A binder at this site has to cover a small, largely nonpolar patch, where a tryptophan, a cysteine and a valine lie beside a short loop, while accommodating a histidine and a charged arginine. The target is the HigA family addiction module antidote protein from Dyella telluris. All structures and binding outcomes here are computed, and none is measured.

Target sequence: MRLTLAPPPAPPPVLLHPRLQIDTATRLRSPGVVLRDDFMRPNSVSANELARRSGIPAWHIRCVLVGAPIHAEEAWRLADALNTSALYWLLLQARYDLDQVMRSNSRGVRGVE

Starting minibinder: DSNLKISDLKFDDDDDREFAESAFNAVEDGSEDLIRFMIKYISEKYAGNPDFRKLKKFLESQL

Modelled complex:
Amino acid sequence: MRLTLAPPPAPPPVLLHPRLQIDTATRLRSPGVVLRDDFMRPNSVSANELARRSGIPAWHIRCVLVGAPIHAEEAWRLADALNTSALYWLLLQARYDLDQVMRSNSRGVRGVE
Amino acid sequence: DSNLKISDLKFDDDDDREFAESAFNAVEDGSEDLIRFMIKYISEKYAGNPDFRKLKKFLESQL
């Protein structure tokens, strides 16, 4: 009996619901970029105003706008302030994090030579 | 440098000051994820800035 086993399969790509997918021509936007460009700028909402509406401290919102991660509490508060689901923000974060990992691994695609 | 204060730092504009203030707030809040983010951000955005180098070392000491 041979001891050689097939190599493990490459990890599957992350599949997202079509409404969560972004145009593949560009890199995925961080939740902060989405927050700024899709919610704050179109509605003329400042970080200070969003802080008042959401209860998230203004300093924390500024961190998010430059790429800081969000967690469940921020997602909940943003959802309430911006009339979205909390899951929307969490999925944006998860999708962004996976994209960053995928980019970091782009030099060596496992299972491909 | 575990005793750094915002008054020990000089900033070129208000945005840099606000970021630095956010770093001290993240330390007070105890948010390790934010602290790690800020260390990475300083390394990328403020490379070569001696005041942000001090801030980065302070943040590293808080982990």

On binder helix 1, Glu18 forms a salt bridge with target Arg62, while Ser22, Asn25, Ala26 and Asp29 gather around target Trp59. On helix 2, Asp33 hydrogen-bonds to target His71, Leu34 meets target Trp59 and His60, and Tyr41 rests against target Val66. Binder Phe37 covers Val66 and the target loop of Gly67, Ala68 and Pro69. This design is the current lead until a trial improves on it.

Introduced into the current lead, Glu18Arg/Leu34Gln/Tyr41Phe produces a large loss in predicted binding. No reliable pose emerges, so any explanation rests on the old contacts. Arginine would face target Arg62 with a like charge, and glutamine would put a polar amide where leucine covers Trp59 and His60.

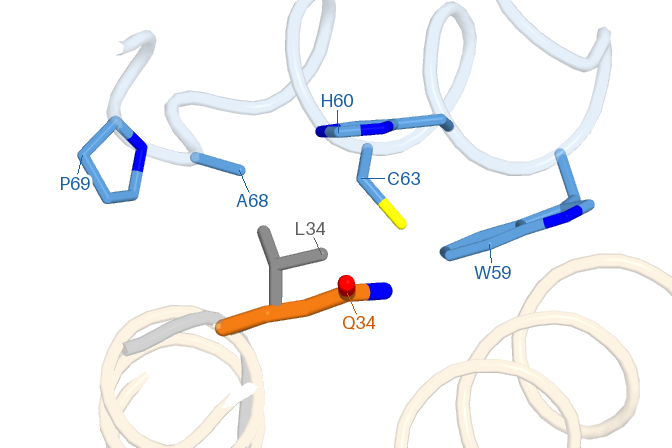
Leu34Gln, overlaid on the earlier pose, with the old side chain gray, the new one orange, and target Trp59, His60, Cys63, Ala68 and Pro69 blue. In every panel, a dashed line is a polar contact in that particular model; some don't hold up in repeat predictions, and the text doesn't count them.

Glu18Asn/Asn25Ala/Asp29Ile is evaluated for its effect on binding, and the computed call is strongly unfavorable. The binder cannot be placed with confidence. Neutral asparagine cannot keep the salt bridge to target Arg62, and two neighbors of target Trp59 change with it, so the cause is unresolved.

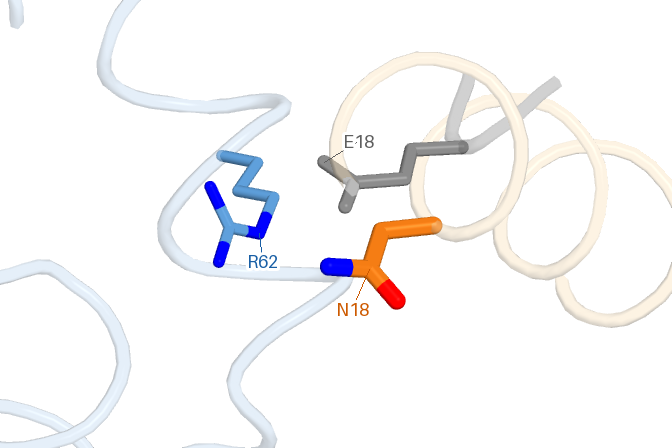
Glu18Asn beside target Arg62.

Asn25Gly probably leaves the modelled binder holding the target less tightly. Asparagine lies against target Trp59, whereas glycine hardly reaches it. The lost contact may account for this, as may glycine's tendency to loosen a helix.

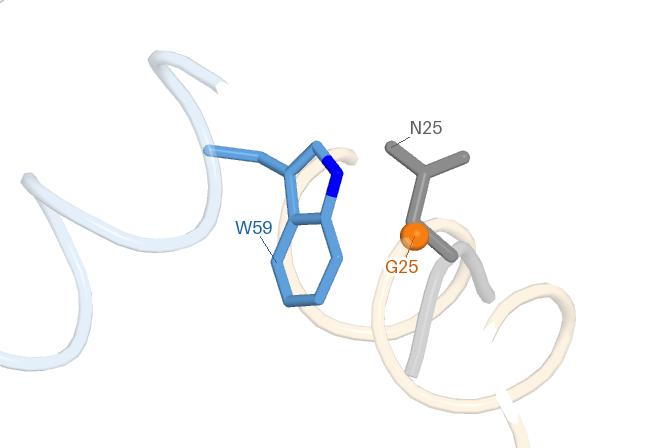
Asn25Gly beside target Trp59.

With Ala26Glu/Leu34Ala/Phe37Met, predicted affinity falls. In a shifted pose, binder Glu26 and Ala34 still touch target Trp59, but position 34 loses His60. Met37 reaches target Trp59, His60, Cys63 and Ala68, giving up Val66, Gly67 and Pro69, which suggests that a flexible chain covers the loop less well than a ring. Binder Asn25 also leaves Trp59, and Asp33 loses its hydrogen bond to His71.

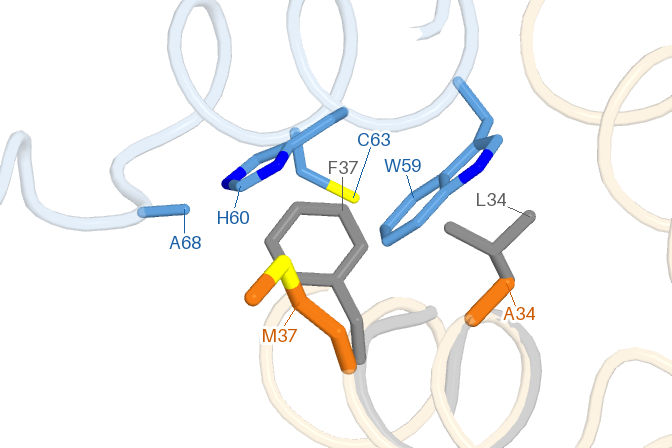
Phe37Met/Leu34Ala near target Trp59, His60, Cys63 and Ala68, with the old binder overlaid on the new pose.

Introduced into the current lead, Ser22Arg produces a large loss in computed binding. The small serine sits against target Trp59, and the variant has no dependable pose. Arginine is plausibly too long for this part of helix 1.

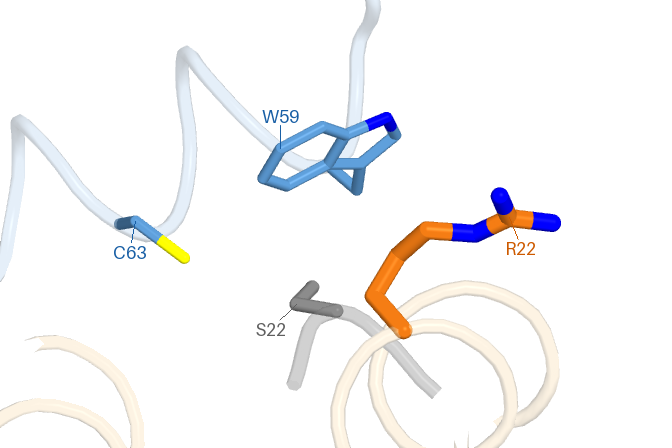
Ser22Arg near target Trp59 and Cys63.

For Asn25Val/Phe37Ile/Tyr41Val, the predicted effect on binding is strongly unfavorable. Both binder rings on target Val66 are removed, and no clear docking remains. All three replacements branch close to the backbone, which may weaken the helices as well as shorten their reach.

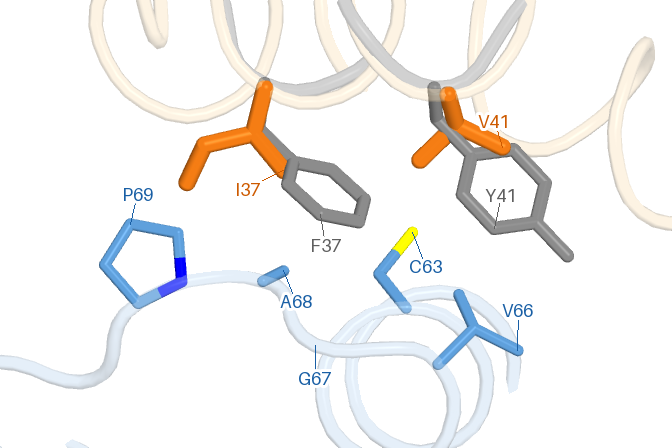
Phe37Ile/Tyr41Val, overlaid on the earlier pose, near target Cys63, Val66, Gly67, Ala68 and Pro69.

Asp29Tyr/Leu34Trp/Tyr41Trp is expected to leave the binder holding the target far less tightly. Its placement becomes uncertain. The original residues already touch target Trp59, His60 or Val66, so larger aromatic groups may crowd surfaces that are in contact.

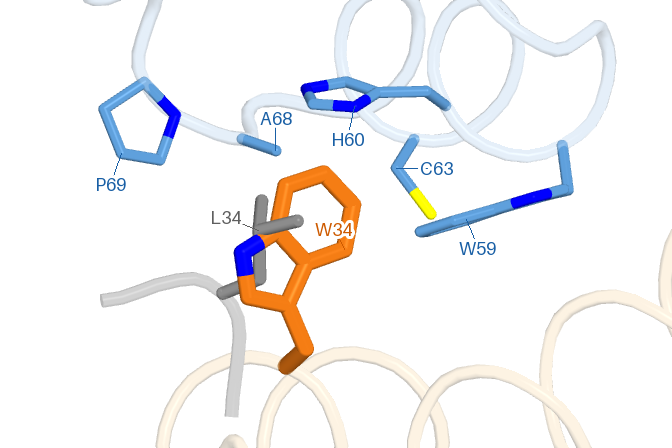
Leu34Trp among target Trp59, His60, Cys63, Ala68 and Pro69.

With Glu18Pro/Asn25Gly/Tyr41Ser, modelled affinity falls sharply. The edits remove side chains that meet target Arg62, Trp59 and Val66, respectively, and no convincing complex forms. Proline and glycine may also destabilize helix 1.

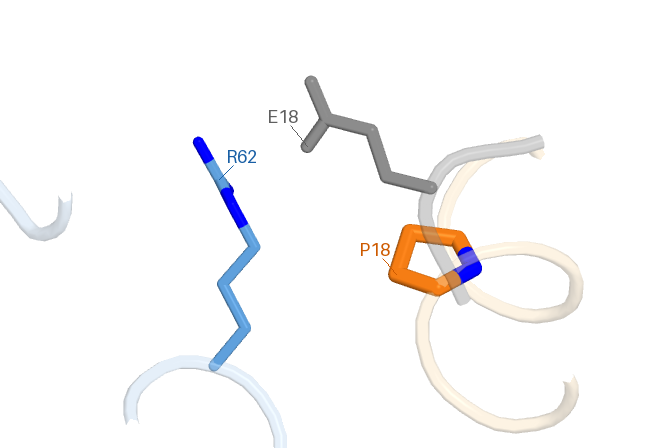
Glu18Pro beside target Arg62.

In the current lead, Glu18Tyr/Asn25Met/Phe37Glu produces a large loss in predicted binding. The pose is undetermined. Likely liabilities are the missing salt bridge to target Arg62 and a carboxylate, costly to bury, where phenylalanine covers Val66 and the nonpolar loop.

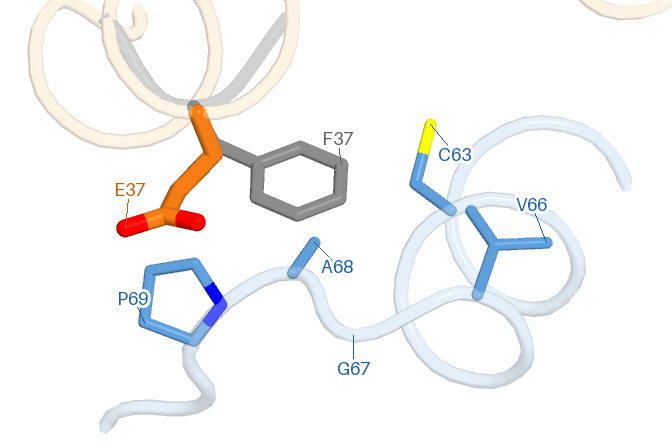
Phe37Glu, overlaid on the earlier pose, near target Cys63, Val66, Gly67, Ala68 and Pro69.

Ser22Thr/Asp29Thr/Phe37Tyr is evaluated, and the computed call on binding is strongly unfavorable. The binder docks differently: Thr22 keeps the contact with target Trp59, but Thr29 has no steady partner. Tyr37 leaves the loop and lies against target Arg62, Cys63 and Val66. Its added hydroxyl or the branched threonines could drive the rearrangement.

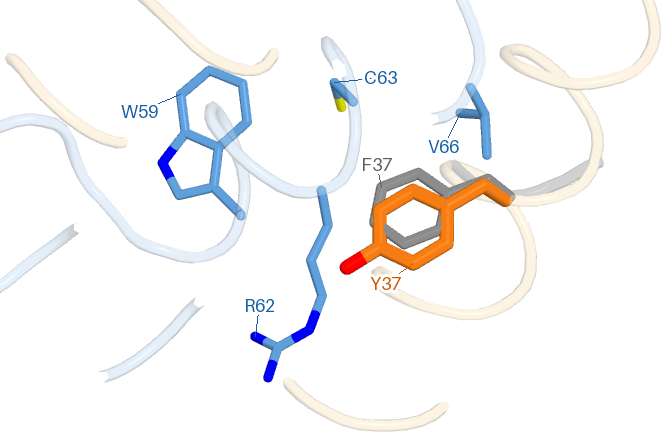
Phe37Tyr near target Trp59, Arg62, Cys63 and Val66, with the old binder overlaid on the new pose.

Ser22Phe probably leaves the modelled binder bound far less tightly. The serine contact with target Trp59 gives way to an unsettled pose. Since a neutral ring fares as poorly as charged arginine, size is the likeliest shared problem.

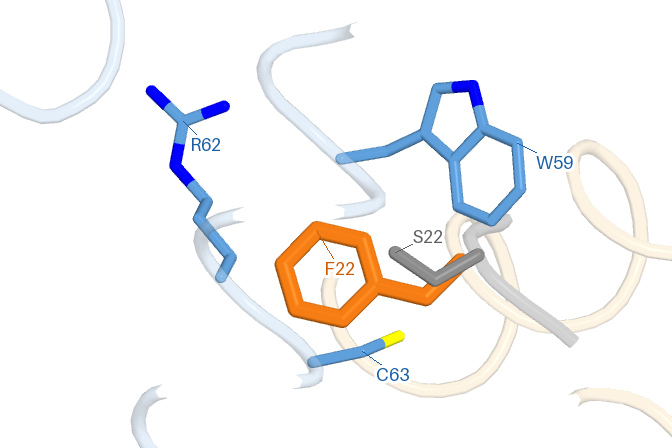
Ser22Phe near target Trp59, Arg62 and Cys63.

With Glu32Lys/Phe37Trp/Met38Phe, predicted affinity rises. On helix 2, Trp37 keeps phenylalanine's contacts with target Val66 and the loop, adds Cys63, and hydrogen-bonds to the Gly67 backbone. An indole seems suited here because it pairs a broad nonpolar face with an NH donor. Binder Phe38 settles against Cys63, which methionine only grazes, while position 32 has no steady contact before or after. All three edits pass into the current lead.

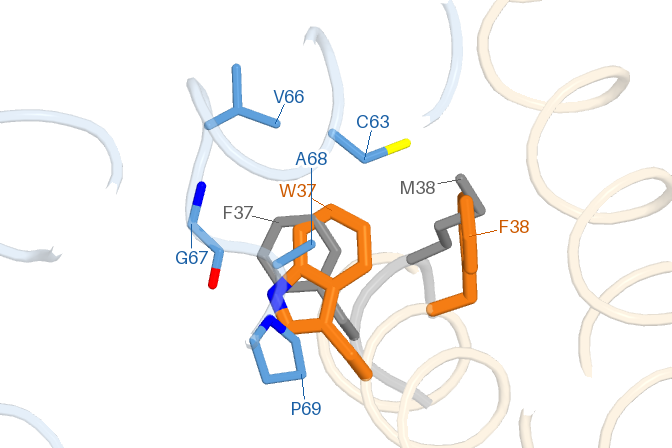
Phe37Trp/Met38Phe near target Cys63, Val66, Gly67, Ala68 and Pro69.

Introduced into this new lead, Asn25Gly/Asp29Ala/Ser31His produces a large loss in computed binding. Beforehand, binder Asn25 rests on target Trp59, Asp29 brushes it, and Ser31, in the loop between the helices, has no stable partner. The variant yields no trustworthy pose, so its contacts cannot apportion the loss.

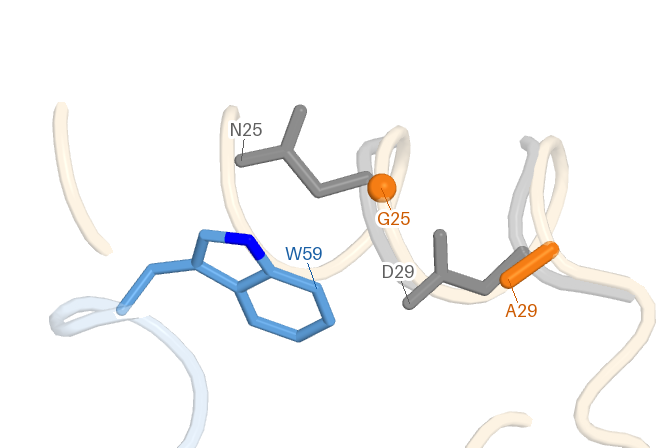
Asn25Gly/Asp29Ala beside target Trp59.

Asn25Gly is evaluated alone in the current lead, and the predicted effect on binding is strongly unfavorable. Again, position 25 all but loses target Trp59. This edit could therefore explain the preceding loss without any harm from its two companions.

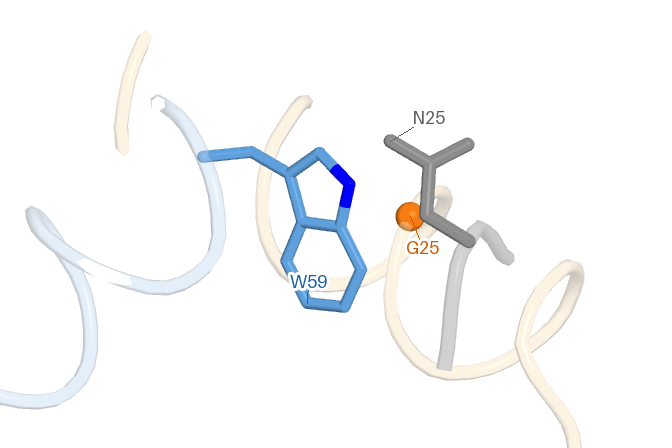
Asn25Gly next to target Trp59.

Trp37Ser is expected to leave the binder attached far less tightly. No reliable docking survives. Serine is presumably too small to span target Cys63, Val66 and the loop, or to reach the Gly67 backbone as the indole does.

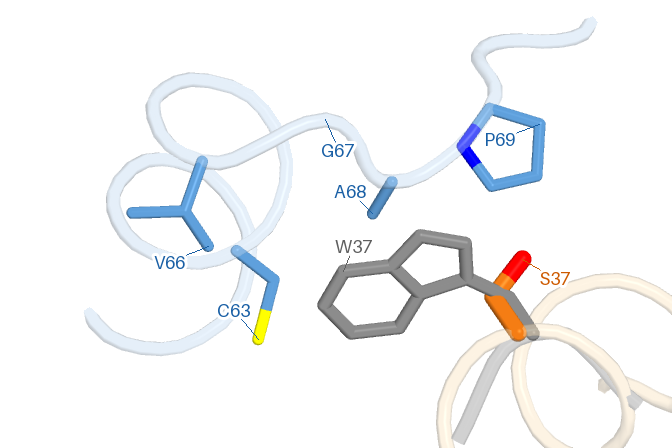
Trp37Ser, overlaid on the earlier pose, near target Cys63, Val66, Gly67, Ala68 and Pro69.

With Trp37Phe, computed affinity falls steeply. Phenylalanine still covers target Val66 and the loop, but loses Cys63 and the hydrogen bond to Gly67. Because binder Lys32 and Phe38 remain, this reversal isolates the value of tryptophan, though it cannot separate the larger surface from the hydrogen bond.

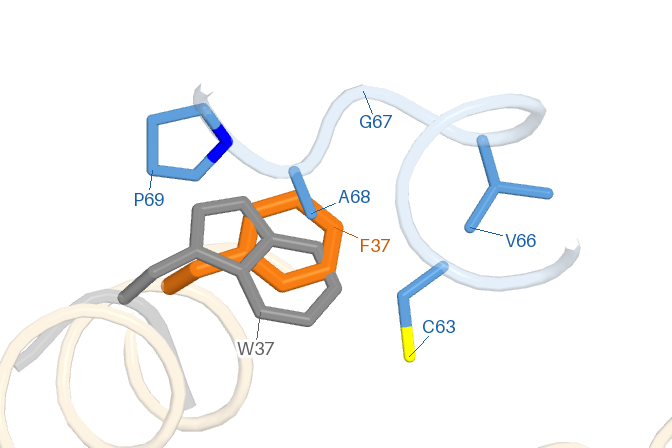
Trp37Phe near target Cys63, Val66, Gly67, Ala68 and Pro69.

Introduced into the current lead, Ser22Ala/Asp29Ala/Ser31His produces a gain in predicted binding. The pose shifts, moving binder position 22 from target Trp59 to Cys63 and Val66, where a methyl group plausibly fits better than a hydroxyl. Binder Ala29 and His31 now lie against Trp59, which their predecessors touch lightly or miss. Binder Phe19 and Phe38 gain Val66, while Ala26 draws back from Trp59, Asp33 from His71 and Leu34 from His60. The three edits share the credit and are carried forward.

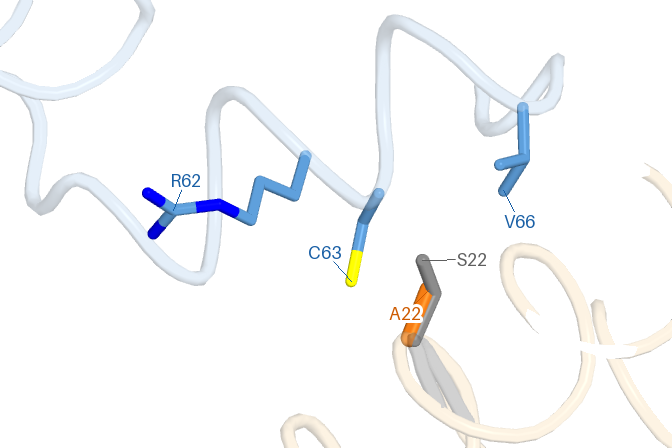
Ser22Ala near target Arg62, Cys63 and Val66, with the old binder overlaid on the new pose.

For Phe19Ile/Ala22Ile/Ala26Val, the computed call on binding is unfavorable. Binder Ile19 keeps target Val66, Ile22 keeps Cys63 but trades Val66 for Arg62, and Val26 closes on Trp59. Binder Leu34 regains His60, and Trp37 picks up Val66 as Phe38 loses it. These contacts do not readily explain the loss, although three beta-branched residues may strain helix 1.

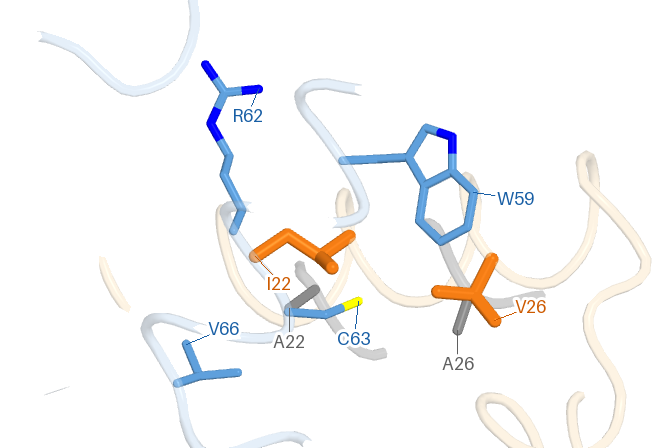
Ala22Ile/Ala26Val near target Trp59, Arg62, Cys63 and Val66.

Asn25Gly, made in the current lead, probably leaves the modelled binder holding the target more tightly. Glycine again only skims target Trp59, but binder Ala22 now gains Arg62. With Ala29 and His31 covering Trp59, the asparagine may be dispensable, and removing it may let helix 1 settle closer. The edit is kept.

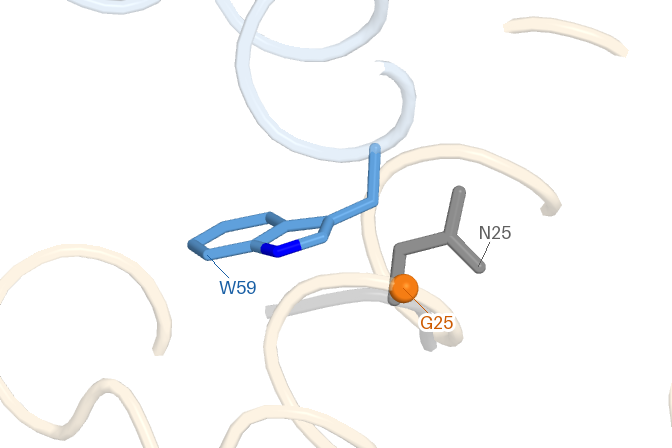
Asn25Gly alongside target Trp59.

The best design overall carries Ser22Ala/Asn25Gly/Asp29Ala/Ser31His/Glu32Lys/Phe37Trp/Met38Phe. It has a confidently modelled interface and is predicted to bind far better than the starting design.

Final sequence: DSNLKISDLKFDDDDDREFAEAAFGAVEAGHKDLIRWFIKYISEKYAGNPDFRKLKKFLESQL

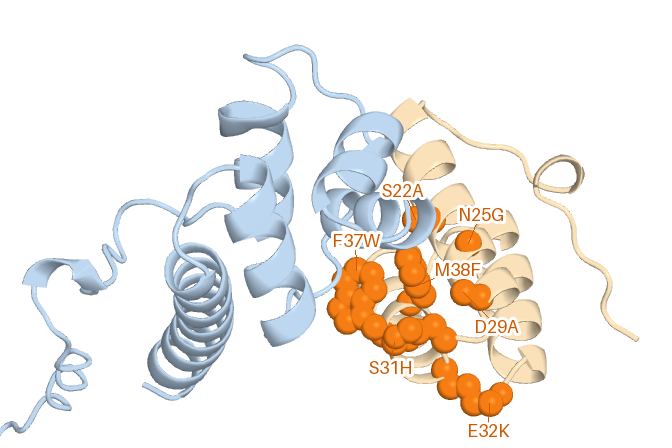
The whole final complex, with the target pale blue, the binder pale orange, and side chains that differ from the start as orange spheres.

The predictions favor a mostly nonpolar face, with large rings on helix 2 and small residues where helix 1 approaches the target. Binder position 37 does best as tryptophan, covering target Gly67, Ala68 and Pro69, although its earlier hydrogen bond is not among the final contacts. Binder Phe38 covers target Cys63 and Val66, with Phe19 also on Val66. A small Ala22 fits against target Arg62, Cys63 and Val66. Binder Ala29, His31 and Leu34 surround target Trp59, and the leucine also reaches His60. Most of these choices are supported only in combination, and Lys32 has no demonstrated role.

The predictions disfavor bulky side chains at binder position 22 and smaller ones at 37. Every combination that replaces Glu18 or Leu34, or adds several beta-branched residues to the helices, also does worse, though no single edit there is isolated. Glycine at 25 is favored only once Ala22, Ala29 and His31 are present, so an edit rejected in one pose is worth trying again after the pose moves.